# Reshaping a nanobody against a Leptospira hemerythrin-like protein

We begin with a nanobody whose binding loops lie across a helical face of the hemerythrin-like domain-containing protein from Leptospira adleri. Every structure and outcome here is a prediction, made by evaluating modelled interfaces rather than by measurement.

The target: MKNSSLNFAASRLRKSPERNVGLDSNISLKQGRNKDLDIGFYKNQHAEILNRLSEIENRLDFEISDNIEILSHELAGLSARLILHINMEENLVFPRVRDLIPSRGLSFHDEYVKKATNLKIAFKEYSSRWSLPSAILEREAEFRKETRWLIVSLRKLVKKEETEIYSVLEKGTKPV

The starting nanobody: EVQLVESGGGLVQAGGSLRLSCVASGIDIEDEWMAWYRQPPGNERDWVATIFGYFSRSADSVKGRFTVSRDNAKNTLYLQMNSLEPEDTATYYCWDDDNSIWGQGTLVTVSS

Folding the sequences together gives this model.
């Protein structure tokens, strides 16, 4: 009985996610925390990641050597949060969305998952490359270009994910 | 309007080399997430290699033999293919992720 949703959805709470989310989703709150996805939680993680990107972006407008210790700390925090977020999506969000979409949507979904996985791997390489302040200071121009690309790419990814992937979970309907 | 045009395909003997080009217009490829895919005759389109920002990745089946690169001055994406095998026979496509645009494809035939 690996999938316990059958056991927990059986009696007192409504099984269908098509119910009015505003009121009835609160009734199933404990179930959502343990088994069902709370999309608000993932959107909150997005908001934190976006805030961290903005902080790092602002640092890039100043002399890096003046802010190198703070910048290194902010980069480590971003990378840790991003990798954790993508890992949770890979294990919890992406499989659930895949189960809800029609066959014609599988190609888009599977390509998005590949992109998210590749981006996670790129962020690990990025973090390794720039983990030491001395590496950043030695190659500032390259660091700035990679970091700005990272910021742009992640903002695009978050926007696409919320409009195309998370929307499936919010409505419980198939994507158009 | 974004347009991708592949070229450089042709007939080559096993063990040979070939370089594919993908000329982009309507975008600046320097910061784009771009890829090469291939479709063997009668089969589905398979991922080959991706370049994104300052990173690239390749499929295991072509790792060490194929290299994706770009020339920003020419706004051109390249796929350098070495040690070609008959199994590499396919139509090769350039892909731009941000605009969801495919090129027309270029045929590569590897004879034994």
């Amino acid at each position: 009985m690996k999938n316990s949703s059958l056991n927990f959805a059986a009696s007192r709470l409504r099984k269908s996610p098509e119910r009015n989310v505003g009121l009835d989703s609160n009734i199933s709150l404990k179930q959502g925390r343990n088994k069902d996805l709370d999309i608000g939680f993932y959107k909150n993680q997005h908001a934190e990641i976006l805030n961290r990107l903005s902080e790092i972006e602002n640092r890039l407008d100043f002399e890096i050597s003046d802010n190198i210790e703070i910048l290194s700390h902010e980069l480590a925090g971003l990378s840790a949060r991003l990798i954790l977020h993508i890992n949770m999506e890979e294990n919890l969000v992406f499989p659930r969305v895949r189960d809800l979409i029609p066959s014609r949507g599988l190609s888009f979904h599977d390509e998005y998952v590949k992109k998210a996985t590749n981006l996670k791997i790129a962020f690990k390489e990025y973090s390794s490359r720039w983990s030491l302040p001395s590496a950043i200071l030695e190659r500032e121009a390259e660091f700035r270009k990679e970091t700005r690309w990272l910021i742009v790419s992640l903002r695009k990814l978050v926007k696409k994910e919320e409009t195309e992937i998370y929307s499936v979970l919010e409505k419980g309907t198939k994507p158009v | 309007e974004v347009q991708l045009v592949e070229s450089g395909g042709g007939l080559v003997q096993a063990g040979g080399s070939l370089r594919l080009s993908c000329v982009a217009s309507g975008i600046d490829i320097e910061d784009e997430w771009m890829a090469w895919y291939r479709q063997p005759p009668g089969n589905e389109r398979d991922w080959v290699a991706t370049i994104f920002g300052y990173f690239s990745r390749s499929a295991d089946s072509v790792k060490g033999r194929f290299t994706v690169s770009r020339d920003n001055a020419k706004n051109t994406l390249y796929l350098q293919m070495n040690s070609l095998e008959p199994e590499d026979t396919a139509t090769y496509y350039c892909w731009d992720d941000d605009n969801s645009i495919w090129g027309q494809g270029t045929l590569v035939t590897v004879s034994s």

Numbering runs sequentially along each chain, without an antibody scheme. Residues named here from 111 upward are the target's, and lower numbers are the nanobody's.

Look first at the target's Trp149. Around it gather Asp31 and Trp33 from CDR1, with Phe52, Tyr54 and Phe55 from CDR2. Nearby, Arg57 hydrogen-bonds to Asn118 and framework Tyr37 to Glu111. From CDR3, Asp97 and Asp98 reach a basic patch of Lys115, Lys156 and Lys160. We compare each mutant with the incumbent, the best design so far.

## 1. Positions 33 and 55

We change tryptophan 33 to histidine and phenylalanine 55 to tryptophan. Trp33 lies against the target's Lys115, Asn118, Leu119 and Trp149, and Phe55 against Ala122, Tyr126 and Trp149.

The mutant underperforms in silico. His33 hydrogen-bonds to Ser153 but gives up the old packing, and Trp55 misses Tyr126. Losing the broad indole at 33 is a plausible cost, though we cannot separate the swaps.

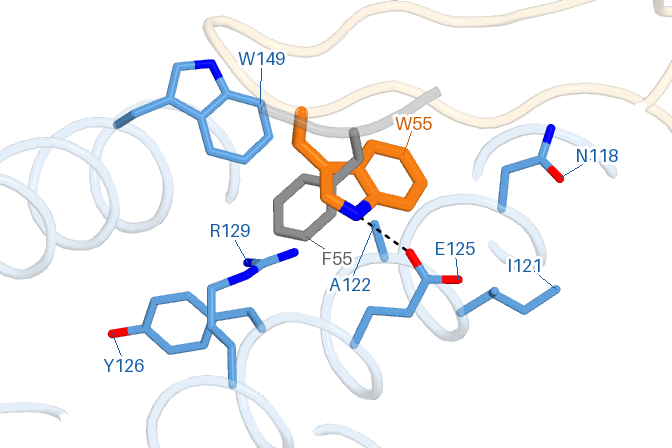
Phenylalanine 55 to tryptophan near Ala122, Tyr126 and Trp149, with the old side chain gray, the new one orange and target residues blue. Each close-up shows one of several predicted models, with close polar atoms joined by dashes; the text counts only contacts that most of the models share.

## 2. Positions 31, 53, 55 and 98

Now take aspartate 31 to threonine, glycine 53 to serine, phenylalanine 55 to leucine and aspartate 98 to methionine. The first three touch the target's Trp149, Gly53 only faintly, while Asp98 pairs with Lys156.

In silico, this underperforms badly. No reliable pose emerges, so we have no contacts to explain why.

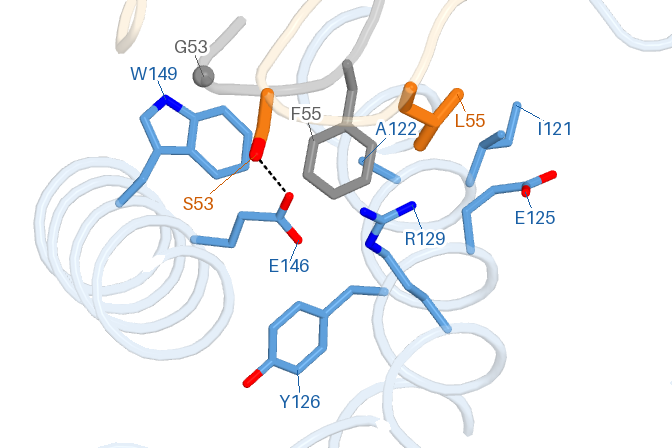
Phenylalanine 55 to leucine and glycine 53 to serine, with target Ala122, Tyr126 and Trp149.

## 3. Positions 31, 52, 54 and 100

Here we swap aspartate 31 to tyrosine, phenylalanine 52 to alanine, tyrosine 54 to phenylalanine and serine 100 to aspartate. The first three share Trp149, with Phe52 also meeting Asn118 and Ala122, and Tyr54 meeting Lys145 and Glu146. Ser100, in CDR3, has no lasting partner.

This mutant outperforms the start in silico by a wide margin, and all four swaps carry forward. The nanobody repositions: Tyr31 covers Trp149 and Val152, Ala52 grazes Trp149, and Phe54 meets Ala122, Tyr126 and Glu146. Asp100 remains free. Glu32 gains a salt bridge to Lys156, and Trp33 a hydrogen bond to Ser153. Perhaps less bulk at 52 lets the surrounding rings settle better, but no swap can claim the credit alone.

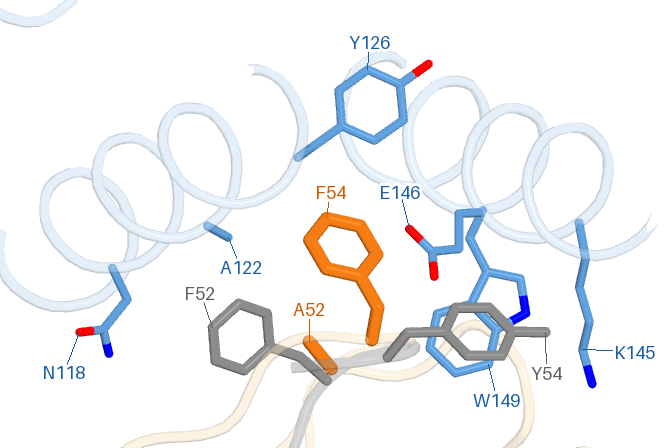
Tyrosine 54 to phenylalanine and phenylalanine 52 to alanine, with target Ala122, Tyr126, Glu146 and Trp149.

## 4. Positions 30 and 55

We try glutamate 30 to serine and phenylalanine 55 to tyrosine. Glu30, in CDR1, brushes Lys145 and Trp149; Phe55 now rests on Asn118, Ile121 and Ala122.

The pair underperforms the incumbent in silico. In a shifted pose, Ser30 has no steady partner, and Tyr55 trades Asn118 and Ile121 for Glu125. A hydroxyl may suit this partly nonpolar patch poorly.

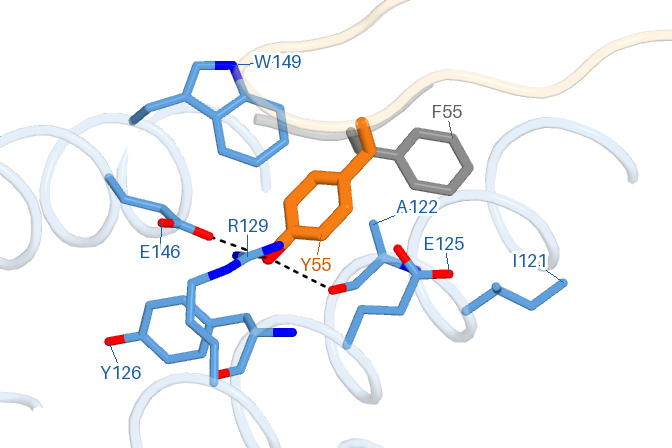
Phenylalanine 55 to tyrosine, beside target Ile121, Ala122 and Glu125.

## 5. Positions 52, 55, 57 and 98

The swaps are alanine 52 to methionine, phenylalanine 55 to tyrosine, arginine 57 to tryptophan and aspartate 98 to glutamate. Ala52 skims Trp149, Phe55 and Arg57 share Asn118 and Ile121, and Asp98 bridges Lys115 and Lys156.

The mutant underperforms heavily in silico. Met52 reaches Leu119 and Tyr55 hydrogen-bonds to Glu146, but Trp57 lacks the hydrogen bond to Asn118, Glu98 keeps only Lys156, and Glu32 loses its salt bridge. Added bulk may push the nanobody out of register.

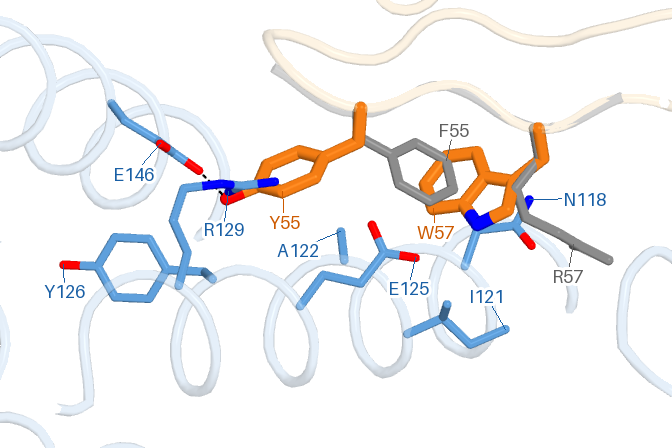
Phenylalanine 55 to tyrosine and arginine 57 to tryptophan near target Asn118, Ile121 and Glu125, with the old binder laid onto the new pose.

## 6. Position 50

Consider threonine 50 to serine, which removes a methyl group from a CDR2 residue that hardly reaches Asn118.

It underperforms sharply in silico. Ser50 holds no steady contact, and the pose moves. The contacts don't explain so large a drop; threonine's branched side chain may support the strand leading into the loop.

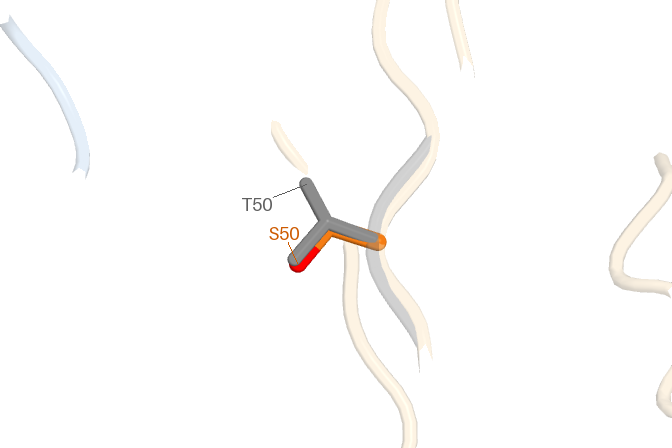
Threonine 50 to serine, with the old binder laid onto the new pose and no target residue near enough to draw.

## 7. Positions 54 and 97

We change phenylalanine 54 to leucine and aspartate 97 to proline. Phe54 sits against Ala122, Tyr126 and Glu146, while Asp97 forms salt bridges with Lys115 and Lys160, plus a backbone hydrogen bond to the latter.

In silico, the mutant underperforms by a long way. Leu54 lies among charged Arg129, Glu142 and Glu146, and Pro97 scarcely meets Lys160. Proline offers neither a charge nor a backbone NH, which could matter beside these lysines, although either swap may contribute.

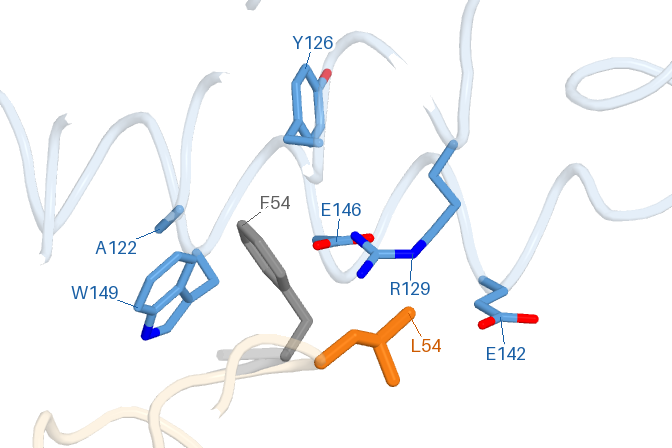
Phenylalanine 54 to leucine, with target Ala122, Tyr126, Arg129, Glu142 and Glu146.

## 8. Position 98

Aspartate 98 to glycine removes the side chain that pairs with the target's Lys115 and Lys156.

The mutant roughly matches the incumbent in silico, and we keep aspartate. Gly98 only brushes Lys160, but the pose adjusts, bringing Trp47 onto Lys114 and Thr50 into a hydrogen bond with Asn118. These gains may offset the missing salt bridges.

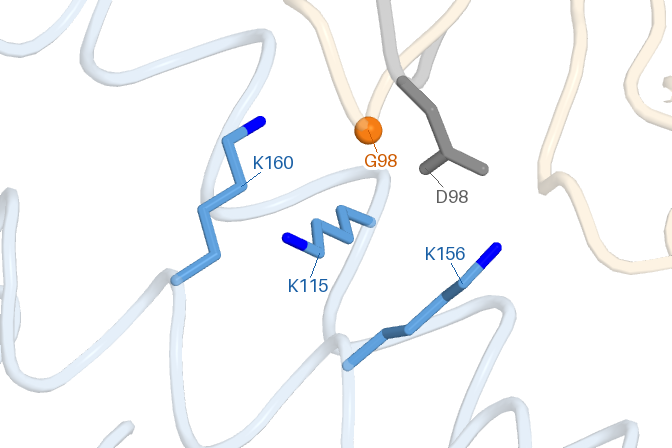
Aspartate 98 to glycine, facing target Lys115, Lys156 and Lys160.

## 9. Positions 32 and 57

Glutamate 32 to aspartate and arginine 57 to lysine both preserve charge. Glu32 pairs with Lys156; Arg57 hydrogen-bonds to Asn118 and leans on Ile121.

Together they outperform the incumbent in silico, and we carry both forward. Asp32 keeps the salt bridge, while Lys57 makes only glancing contact with Asn118. The shorter acid might be cheaper to hold in place, but the contacts offer no clear explanation.

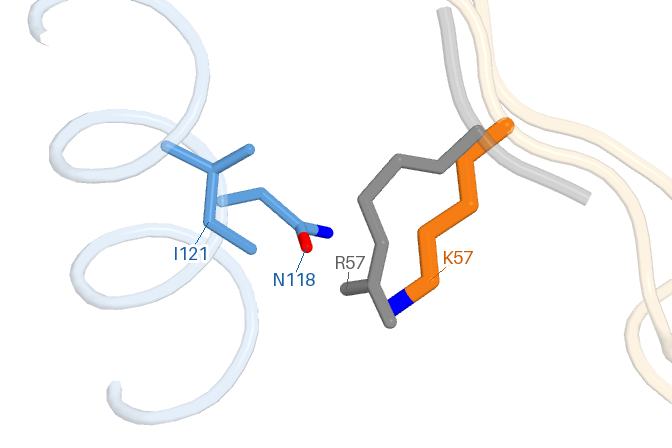
Arginine 57 to lysine, beside target Asn118 and Ile121.

## 10. Position 53

We take glycine 53 to arginine, adding a long side chain where CDR2 just skirts Trp149.

This outperforms in silico and becomes the incumbent. Arg53 lies against Trp149, plausibly because its flat, positive guanidinium suits an aromatic face. As the pose shifts, Trp33 packs against Ser153 and Trp47 against Lys114, while Asp32's salt bridge and Tyr37's hydrogen bond disappear.

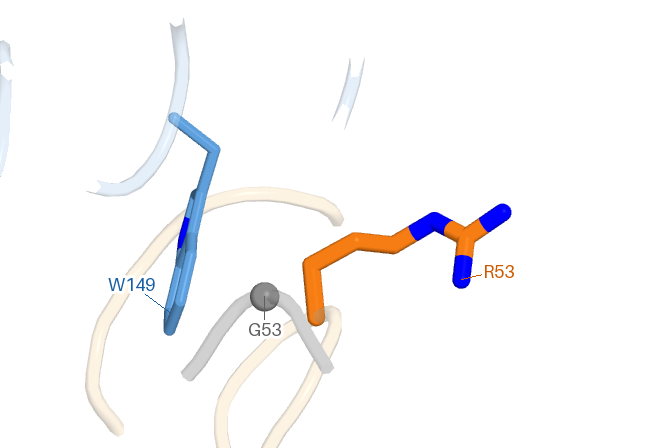
Glycine 53 to arginine, next to target Trp149.

## 11. Positions 53 and 98

Now we swap arginine 53 to leucine and aspartate 98 to asparagine, neutralizing the residue on Trp149 and the one bridging Lys115 and Lys156.

The result underperforms markedly in silico. In a new pose, Leu53 touches Lys145, Glu146 and Trp149, and Asn98 makes only a backbone hydrogen bond with Lys156. Since glycine is tolerated at 98, lost charge there is unlikely to be the whole story.

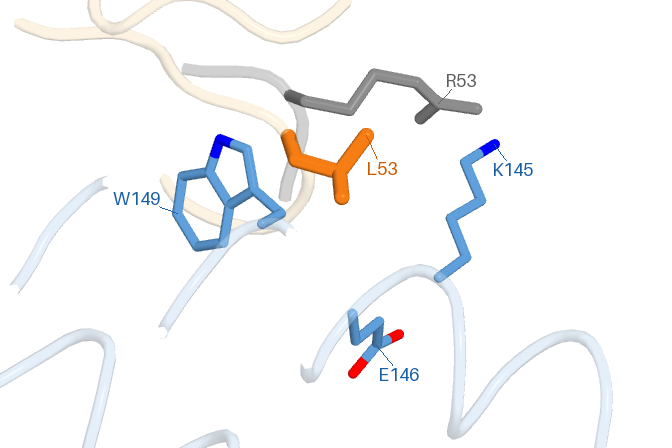
Arginine 53 to leucine, with target Lys145, Glu146 and Trp149.

## 12. Positions 33, 53, 54 and 55

We combine tryptophan 33 to glutamine, arginine 53 to phenylalanine, phenylalanine 54 to tyrosine and phenylalanine 55 to methionine. Trp33 spans the face from Lys115 to Ser153, Arg53 and Phe54 share Trp149, and Phe55 covers Asn118, Ile121, Ala122 and Glu125.

This mutant underperforms severely in silico, with no dependable placement on the target. Removing the rings at 33 and 55 may strip away too much packing.

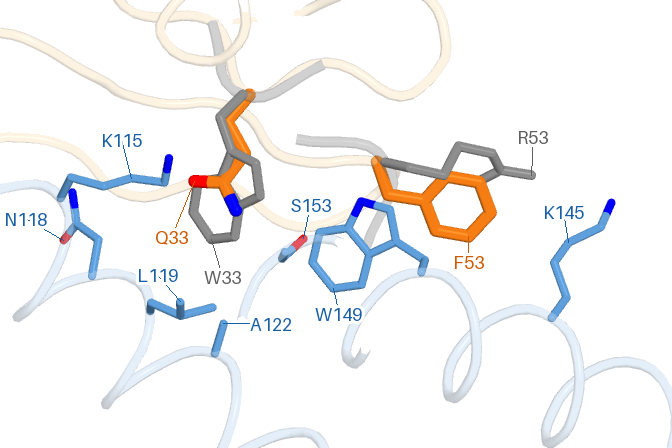
Tryptophan 33 to glutamine and arginine 53 to phenylalanine, laid onto the earlier pose near target Asn118, Trp149 and Ser153.

## 13. Positions 52 to 55

Within CDR2, we change alanine 52 to serine, arginine 53 to lysine, phenylalanine 54 to tryptophan and phenylalanine 55 to isoleucine. The first three contact Trp149, and Phe55 lies over Ile121 and Ala122.

In silico, it underperforms greatly. The pose is too uncertain to interpret, though the loop may have lost its matching shape.

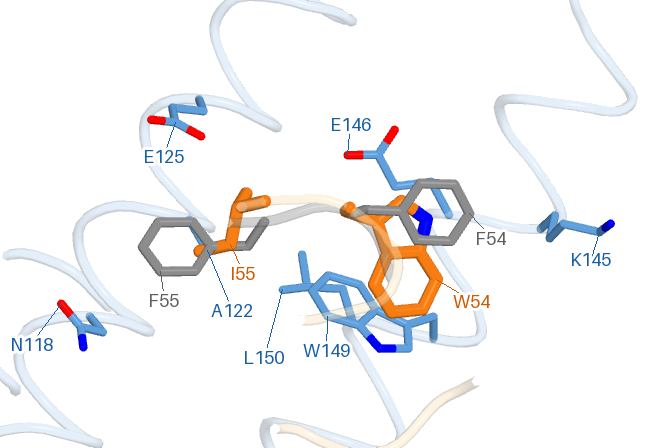
Phenylalanine 54 to tryptophan and phenylalanine 55 to isoleucine, laid onto the earlier pose near target Ala122, Glu146 and Trp149.

## 14. Positions 31, 50, 54 and 57

These swaps are tyrosine 31 to serine, threonine 50 to proline, phenylalanine 54 to leucine and lysine 57 to proline. Tyr31 and Phe54 flank Trp149, Thr50 hydrogen-bonds to Asn118, and Lys57 touches Ile121.

The combination underperforms drastically in silico and yields no trustworthy pose. Prolines could distort CDR2, and aromatic cover for Trp149 is removed too.

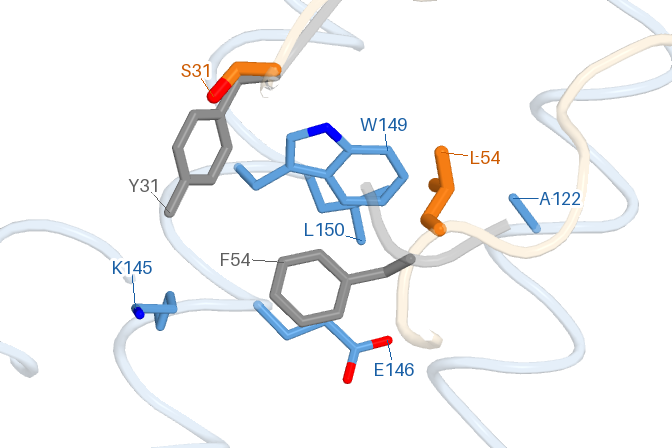
Phenylalanine 54 to leucine and tyrosine 31 to serine, laid onto the earlier pose near target Lys145, Glu146 and Trp149.

## 15. Position 98

Aspartate 98 to isoleucine puts a branched hydrocarbon in place of the acid that pairs with Lys115 and Lys156.

It underperforms the incumbent by far in silico, and no convincing pose forms. Glycine's tolerance, in an earlier background, suggests that greasy bulk beside the lysines, or a stiffer loop, matters more than lost charge alone.

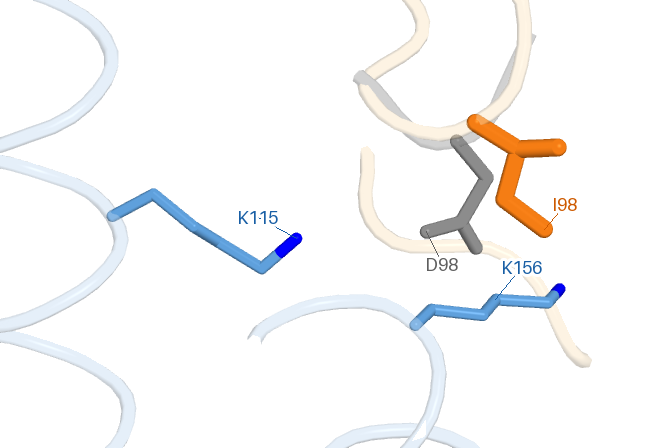
Aspartate 98 to isoleucine, laid onto the earlier pose beside target Lys115 and Lys156.

## What this target wants

The best design is mutant 10, which far outperforms the start in silico and has a confidently predicted interface. Its new residues are Tyr31, Asp32, Ala52, Arg53, Phe54, Lys57 and Asp100.

Its sequence: EVQLVESGGGLVQAGGSLRLSCVASGIDIEYDWMAWYRQPPGNERDWVATIARFFSKSADSVKGRFTVSRDNAKNTLYLQMNSLEPEDTATYYCWDDDNDIWGQGTLVTVSS

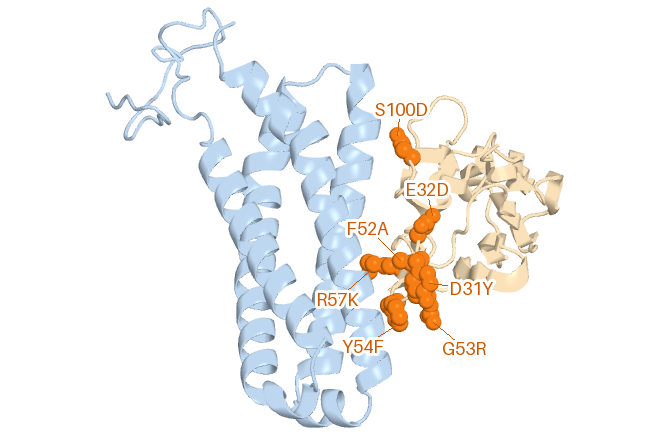
The final complex, with the target pale blue, the binder pale orange and side chains that differ from the start as orange spheres.

The predictions favor surrounding the target's Trp149 with aromatic binder residues at 31, 33 and 54, a small alanine at 52 and arginine at 53. They favor plain phenylalanine at 55 over Ile121 and Ala122, lysine at 57 beside Ile121, and threonine at 50 toward Asn118. Aspartates at 97 and 98 complement the target's lysines, while framework Tyr37 and Trp47, with Trp95 and Trp102, cover Glu111 and Lys114.

The clearest things to avoid are serine at 50 and isoleucine at 98, each predicted to be costly on its own. Evidence against replacing Trp33 or Phe55, or introducing prolines, comes only from combined swaps, so treat it more cautiously. Overall, the predictions favor close aromatic packing around Trp149, with acidic side chains facing the lysine patch.